Engineer: The target is a PID domain-containing protein from Hemiptera: MCETSASVDKPKELLPQSFNVKYLGHRESKGLWGIKNTRRPVDAMILHAKQSTSSLVPMRIDVTRDGCTFTYNNKTKVHPIDTISYGVQDLVYTRVFSMIIVRDISDVRIEQHPFECHAFMCESKQAARQLTYCLAAAFQDYSKRVKATNNAQQKFAIDLRSPEEIQADLKVDSEA

The starting minibinder is: SRRRRERRLERLAKLLEKALRILWEALKEARRQGASEEVRQSIIKAYRQARRLAMQLALQAFQ

The two are predicted to dock like this:
Amino acid sequence: MCETSASVDKPKELLPQSFNVKYLGHRESKGLWGIKNTRRPVDAMILHAKQSTSSLVPMRIDVTRDGCTFTYNNKTKVHPIDTISYGVQDLVYTRVFSMIIVRDISDVRIEQHPFECHAFMCESKQAARQLTYCLAAAFQDYSKRVKATNNAQQKFAIDLRSPEEIQADLKVDSEA
Amino acid sequence: SRRRRERRLERLAKLLEKALRILWEALKEARRQGASEEVRQSIIKAYRQARRLAMQLALQAFQ
């Protein structure tokens, strides 16, 4: 039963994955979460794409446990998992996937905004759904890593041992 | 209840969202006024910590 590997290998099979998309651009998001914060930006990007004579930029999105890497025009941009606050397959344009990304503050400019809604035209609505599953797996893995780190820090943040317990622990350590 | 806890986490996460916008503007102002590198780095660190907390709270509230 435990040798069937299906449950053990499932997170590895979801990540990493790559997606070939067309980039619709990015626009300001007024918030970090929720499909309502993607409605206006996605609508605007779709309208702009329909009115534009230029072809959309081809892009590869690599989804890993550490975040997303966008590769386009021989350039890469890395977005760590802790900068991606929200991701969703659009309800109106089901081939579109969007995500809200919090900019790193070290590059702040007057015109820029801290929250950006990025949108991508996926190869199919099934690809957009698969991207959603992959990003969810990355968020889940990140949450587990953060929880393990916080538990380790909590062991040493507040020492609730009595003086007698501390002395006993110190004797054991010195005798080793 | 679970719904009440989720609403409290959502409110806290939205406060951190507001904090991120404030710290973003604070760095812009610190740069415009020529504040020291130490002050600018402190604002950057606070922003990155607030972002990390907001993401972690969202993961707990929305999963």
């Amino acid at each position: 039963m435990c040798e069937t590997s299906a449950s053990v290998d499932k997170p590895k099979e979801l990540l990493p994955q790559s997606f070939n998309v067309k980039y619709l651009g990015h626009r300001e998001s007024k918030g970090l979460w929720g499909i309502k914060n993607t409605r206006r930006p996605v609508d605007a990007m779709i309208l702009h794409a329909k009115q534009s004579t230029s072809s959309l930029v081809p892009m590869r999105i690599d989804v890993t446990r550490d975040g997303c890497t966008f590769t386009y025009n021989n350039k890469t941009k890395v977005h760590p998992i802790d900068t991606i606050s929200y991701g969703v397959q659009d309800l109106v344009y089901t081939r579109v996937f969007s995500m809200i990304i919090v900019r790193d503050i070290s590059d702040v400019r007057i015109e820029q905004h801290p929250f950006e809604c990025h949108a991508f035209m996926c190869e199919s609505k099934q690809a957009a759904r698969q991207l959603t599953y992959c990003l969810a797996a990355a968020f889940q893995d990140y949450s587990k890593r953060v929880k393990a780190t916080n538990n380790a820090q909590q062991k040493f943040a507040i020492d609730l041992r009595s003086p007698e317990e501390i002395q006993a622990d110190l004797k054991v350590d010195s005798e080793a | 209840s679970r719904r009440r806890r989720e609403r409290r986490l959502e409110r806290l996460a939205k406060l951190l969202e507001k904090a991120l916008r404030i710290l973003w503007e604070a760095l812009k102002e610190a740069r415009r006024q020529g504040a020291s590198e130490e002050v600018r780095q402190s604002i950057i660190k606070a922003y990155r910590q607030a972002r990390r907390l907001a993401m972690q709270l969202a993961l707990q509230a929305f999963q």

Analyst: All structures and binding effects discussed here are computed predictions, not measurements.

Engineer: What does L20Y/Y47F do to the binder? L20 rests on target F115, while Y47 contacts target V102 and I105 and hydrogen-bonds to the R103 backbone.

Analyst: It is predicted to weaken binding greatly, and no reliable pose emerges. Crowding at position 20 or loss of the Y47 hydroxyl could be responsible.

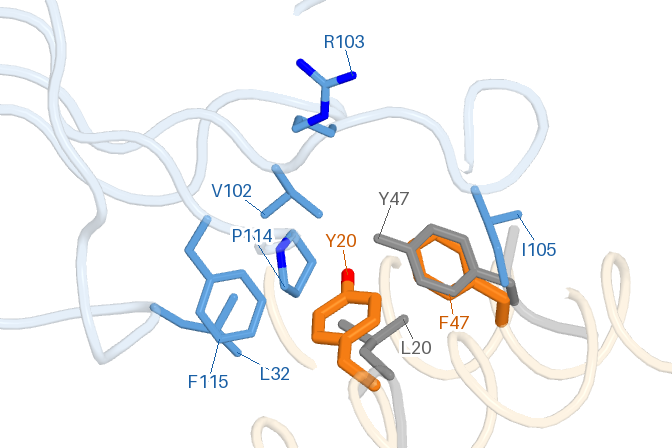
Binder mutations L20Y/Y47F, with old side chains gray, new ones orange, and target residues, including R103 and F115, blue. Each close-up shows one of several predicted models, with close polar atoms joined by dashes; only those that persist from model to model count as bonds in the text.

Engineer: What about R31V/Q63N? R31 hydrogen-bonds to the target backbone at S106 and V108, and Q63 grazes target F139 and Q140.

Analyst: The pair is predicted to be neutral, so the starting design stays. In a shifted pose, V31 brushes target R109 and N63 has no lasting contact. The arginine's bonds seem dispensable here.

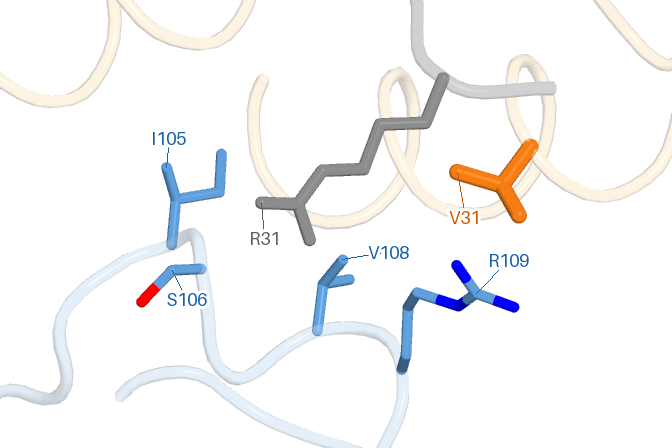
R31V with target S106, V108 and R109.

Engineer: Y47V/R51H replaces the tyrosine bonded to target R103 and an arginine lying against target T83 and V102. How does it fare?

Analyst: The calculation strongly disfavors it and gives no dependable pose. Both shorter side chains may fail to reach the surface around target V102.

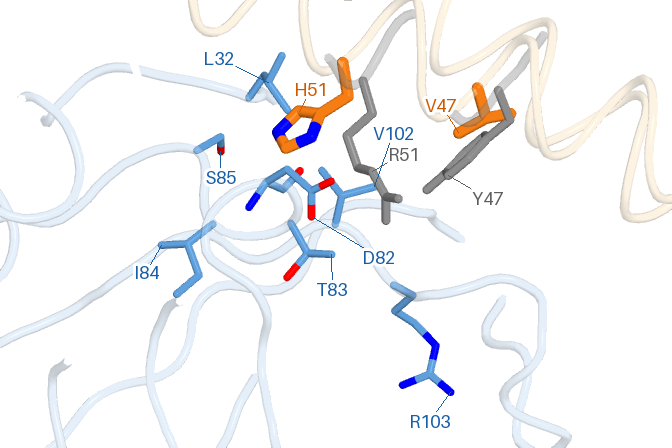
Y47V/R51H with target T83, V102 and R103.

Engineer: And I44Y/R48K? I44 touches target I105, and R48 forms a salt bridge with target D104.

Analyst: This is predicted to be deleterious, with the binder's placement uncertain. Lysine keeps the charge, so tyrosine's bulk is a plausible cause, though the two effects cannot be separated.

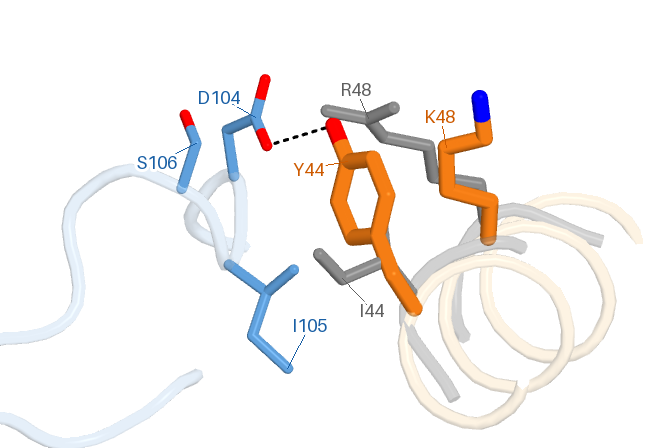
I44Y/R48K with target D104, I105 and S106.

Engineer: In L23A/M55I, the leucine only skims target I105, and the methionine sits on target S85. What happens?

Analyst: The variant is predicted to strengthen binding and becomes the best design so far. A23 remains peripheral, while I55 contacts target D82, T83 and S85. Branched isoleucine may fit this patch more snugly, although A23 could also contribute.

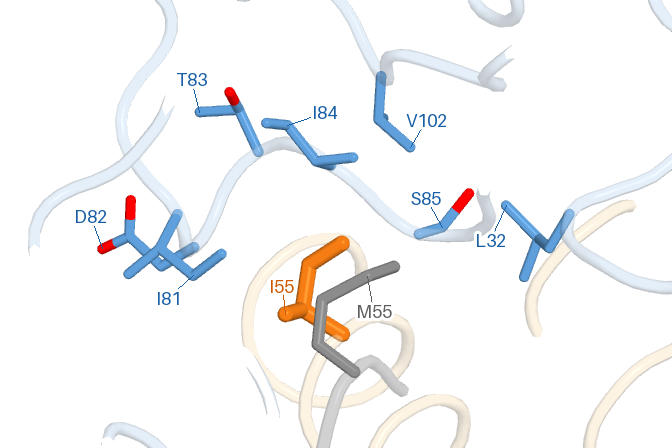
M55I with target D82, T83 and S85.

Engineer: On that background, what about R51E/A58K? R51 bonds to the target's V102 and R103 backbone and pairs with D104, while A58 touches target S85.

Analyst: It is inferior by the score. E51 keeps only its packing against target V102, and K58 finds no stable partner. Glutamate cannot donate arginine's hydrogen bonds, and nearby target D104 probably repels it.

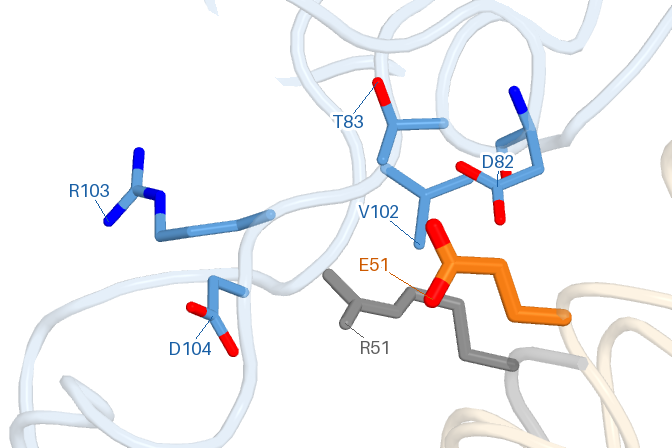
R51E with target V102, R103 and D104.

Engineer: How about L27F/F62Y? L27 contacts target I105 and V108, and F62 lies against target Y86 and F139.

Analyst: It is predicted to be highly beneficial, and both mutations carry forward. F27 meets target I105 and S106, while Y62 rests on target W33. Binder W24 and K28 also pick up target I110. A broader surface against that loop and a new aromatic pairing may both help.

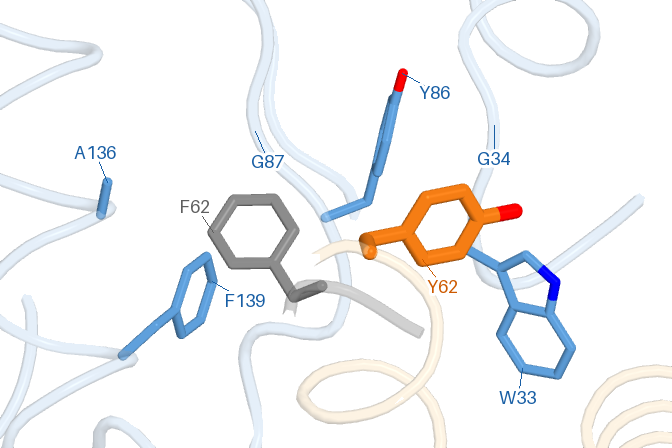
F62Y with target W33, Y86 and F139.

Engineer: What does R31V/R51Y do? R31 now contacts target I110 and bonds to the V108 backbone, while R51 bonds to the backbone of target V102.

Analyst: Binding is predicted to weaken. The binder shifts, with V31 on target I110 and Y51 against target L32, D82 and V102, bonding to the D82 backbone. Since R31V was tolerated earlier, losing R51 is the likelier cause.

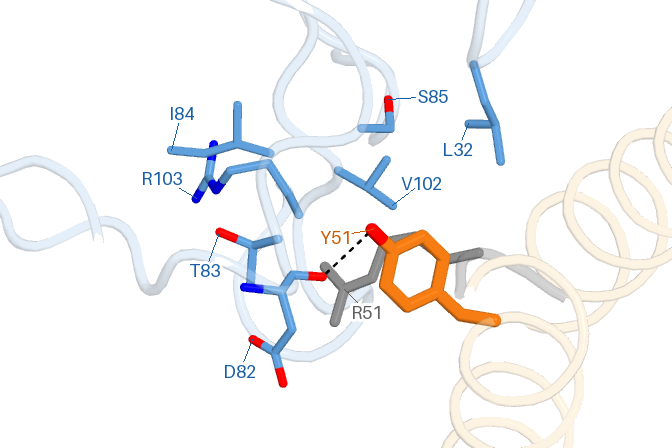
R51Y with target L32, D82 and V102.

Engineer: And R21L/A58L? R21 bonds to the backbone of target K30 and touches F115, and A58 now sits against target W33.

Analyst: The calculation favors it, making this the best design so far. The pose adjusts, placing L21 on target P114 and F115 and L58 on target L32. Covering these nonpolar residues probably outweighs the lost hydrogen bond, though neither leucine can be credited alone.

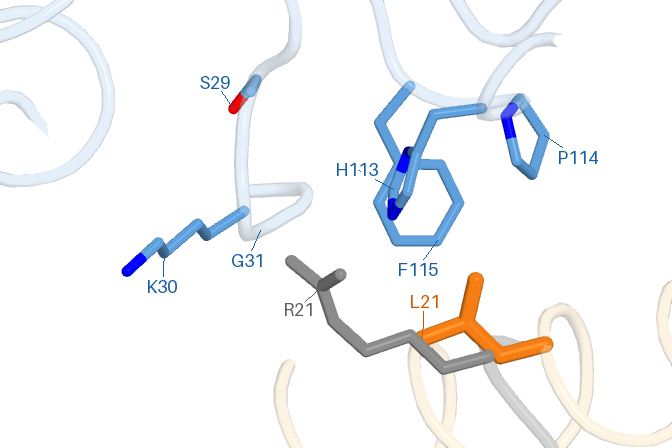
R21L with target K30, P114 and F115.

Engineer: From there, what about L16W/W24Y? L16 grazes target L32. W24 spans target I105 and E111 through P114, bonding to the I110 backbone.

Analyst: It is far inferior by the score. W16 stays marginal, and Y24 bonds to the target's I110 and Q112 backbone but loses E111 and H113 as the pose moves. Tryptophan's larger ring may fill this loop better.

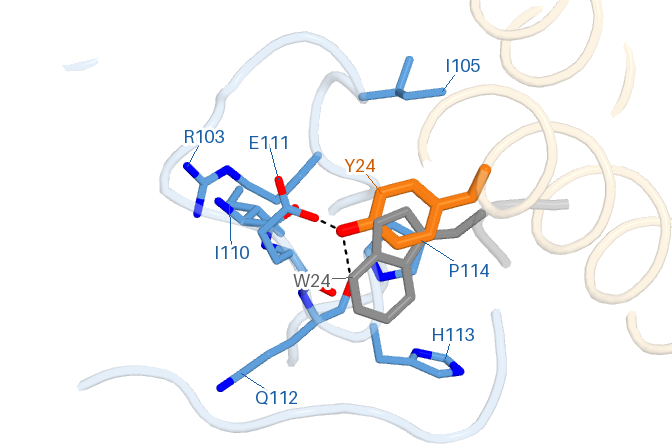
W24Y with target I105, I110, Q112 and P114.

Engineer: L16F/L58D changes two leucines near target L32, with L16 at the fringe and L58 in close contact. What is the result?

Analyst: It is predicted to be strongly deleterious. F16 makes no persistent contact, and D58 lies against target W33. Placing a carboxylate on this nonpolar patch is probably costly, because it must give up surrounding water.

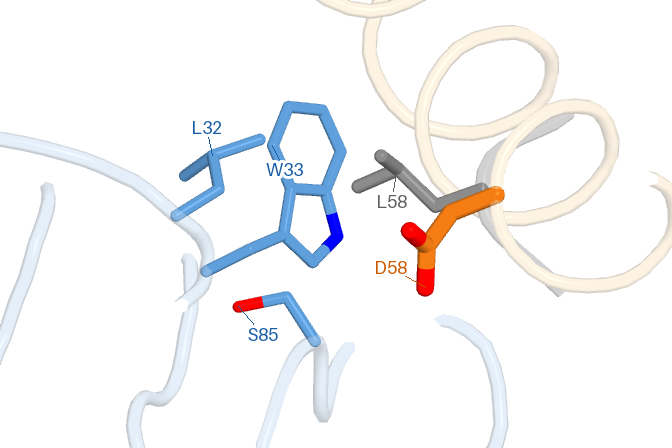
L58D with target L32, W33 and S85.

Engineer: How does R4E/F27A compare? R4 touches target V172, and F27 covers target I105, S106, D107 and I110.

Analyst: The calculation disfavors it. E4 loses contact, and A27 reaches only target I105. Neighboring binder residues W24 and K28 also lose interactions, suggesting that the phenyl ring helps seat the target loop.

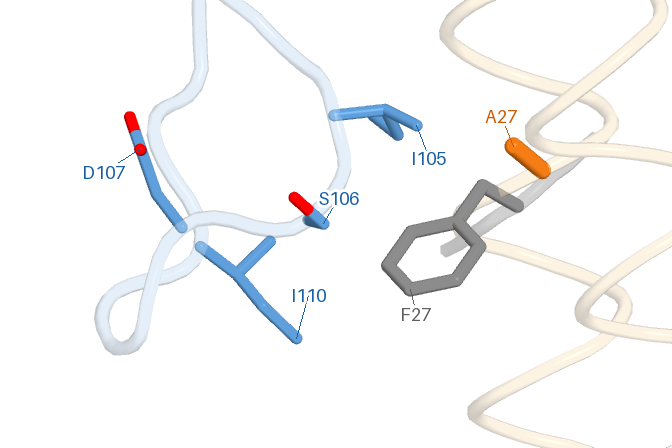
F27A with target I105, S106, D107 and I110.

Engineer: What about E17T/K28L? E17 contacts target G31, L32 and F115 and bonds to the L32 backbone. K28 touches target I110 and pairs with E111.

Analyst: This variant is predicted to weaken binding sharply. In an altered pose, T17 keeps the backbone bond but loses packing on target L32, while L28 disengages. The missing salt bridge and reduced packing may both matter.

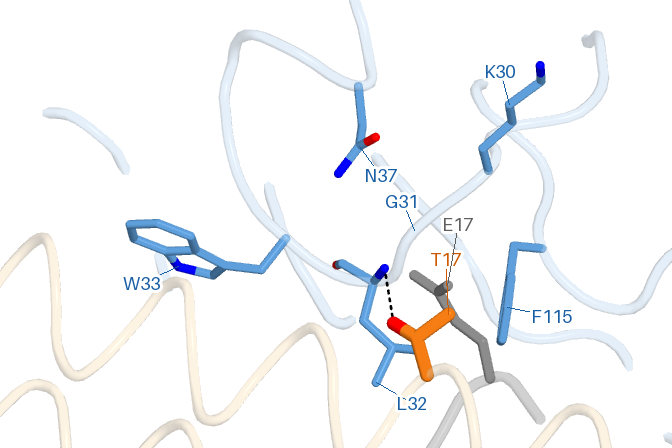
E17T with target G31, L32 and F115.

Engineer: And A13E/R51P? A13 lightly touches target L32 and W33. R51 contacts target T83 and V102 and bonds to the V102 and R103 backbone.

Analyst: It is heavily disfavored by the calculation. E13 meets target W33, but P51 holds no contact. Proline removes arginine's bonds and probably distorts the binder's second helix.

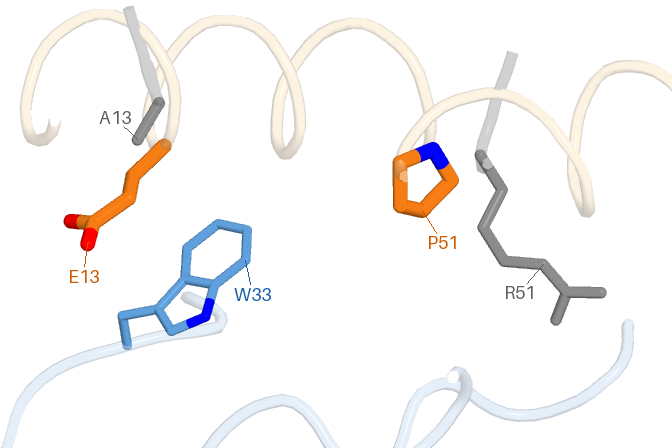
A13E/R51P with target W33, the old binder overlaid on the new pose.

Engineer: I44T/R51E changes that same arginine and the isoleucine resting on target I105. How does it do?

Analyst: By the score, it is much inferior. The binder moves, T44 only skims target D104 through S106, and E51 touches target T83 and V102 without the backbone bonds. Reduced nonpolar contact may compound an unfavorable charge.

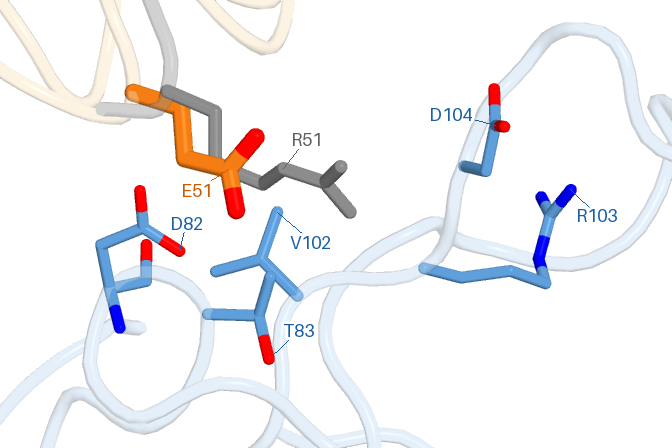
R51E with target T83, V102 and D104.

Engineer: What happens with L21A/R40F? L21 lies on target P114 and F115, and R40 forms a salt bridge with target D107.

Analyst: The pair is predicted to be deleterious. Neither new residue stays in contact with the target. Alanine is presumably too short, and phenylalanine cannot replace a charge pair.

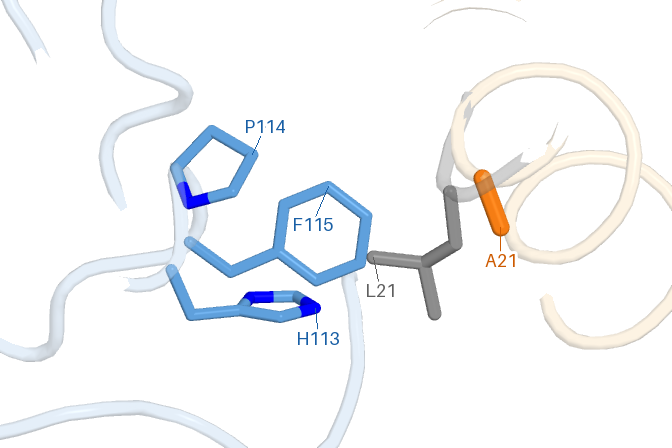
L21A with target H113, P114 and F115.

Engineer: And R48I/R51K? R48 pairs with target D104, while R51 bonds to the target's V102 and R103 backbone.

Analyst: It is predicted to weaken binding. I48 merely touches target D104, and K51 takes over the salt bridge but lacks the backbone bonds. Positive charge alone seems insufficient, perhaps because arginine's branched tip offers more ways to hydrogen-bond.

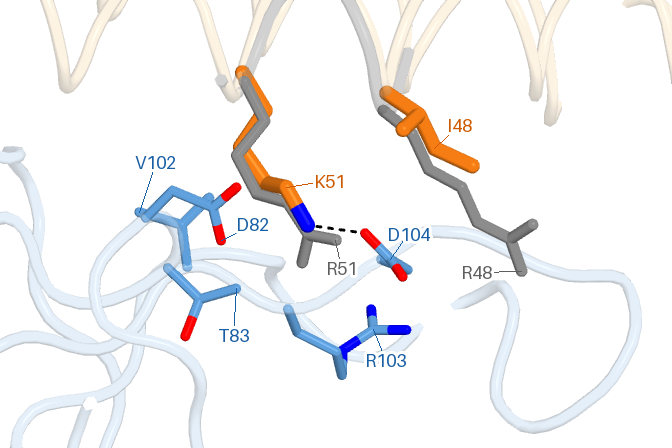
R48I/R51K with target V102, R103 and D104.

Engineer: Which design is best overall?

Analyst: The one carrying R21L/L23A/L27F/M55I/A58L/F62Y. It has a confidently modelled interface and is predicted to bind far better than the start: SRRRRERRLERLAKLLEKALLIAWEAFKEARRQGASEEVRQSIIKAYRQARRLAIQLLLQAYQ

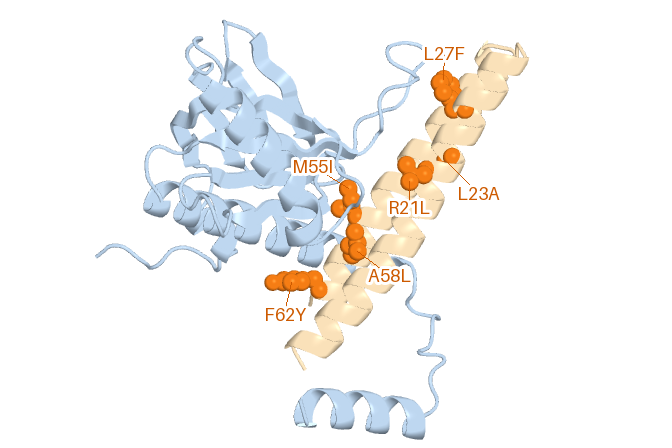
The whole final complex, with the target pale blue, the binder pale orange and side chains that differ from the start as orange spheres.

Engineer: What does this target want from a binder?

Analyst: The mutations come in pairs, so individual preferences are inferences. On the binder's first helix, the predictions favor large aromatics, W24 and F27, against the target loop from I105 to P114. They also favor leucines at 20 and 21 on target F115, E17 at the backbone of target L32, and K28 beside target E111.

On the second helix, they favor I44 on target I105, I55 by target T83 and S85, L58 on target L32, and Y62 on target W33. Binder Y47 and R51 supply hydrogen bonds to the target backbone around R103, while R40 and R48 complement target D107 and D104. Every variant replacing R51 is disfavored, even the one with lysine.

The predictions argue against charged residues at binder position 58, smaller side chains at 21, 24 or 27, and removing the hydrogen-bond donors and positive charges that face the target's acidic loop.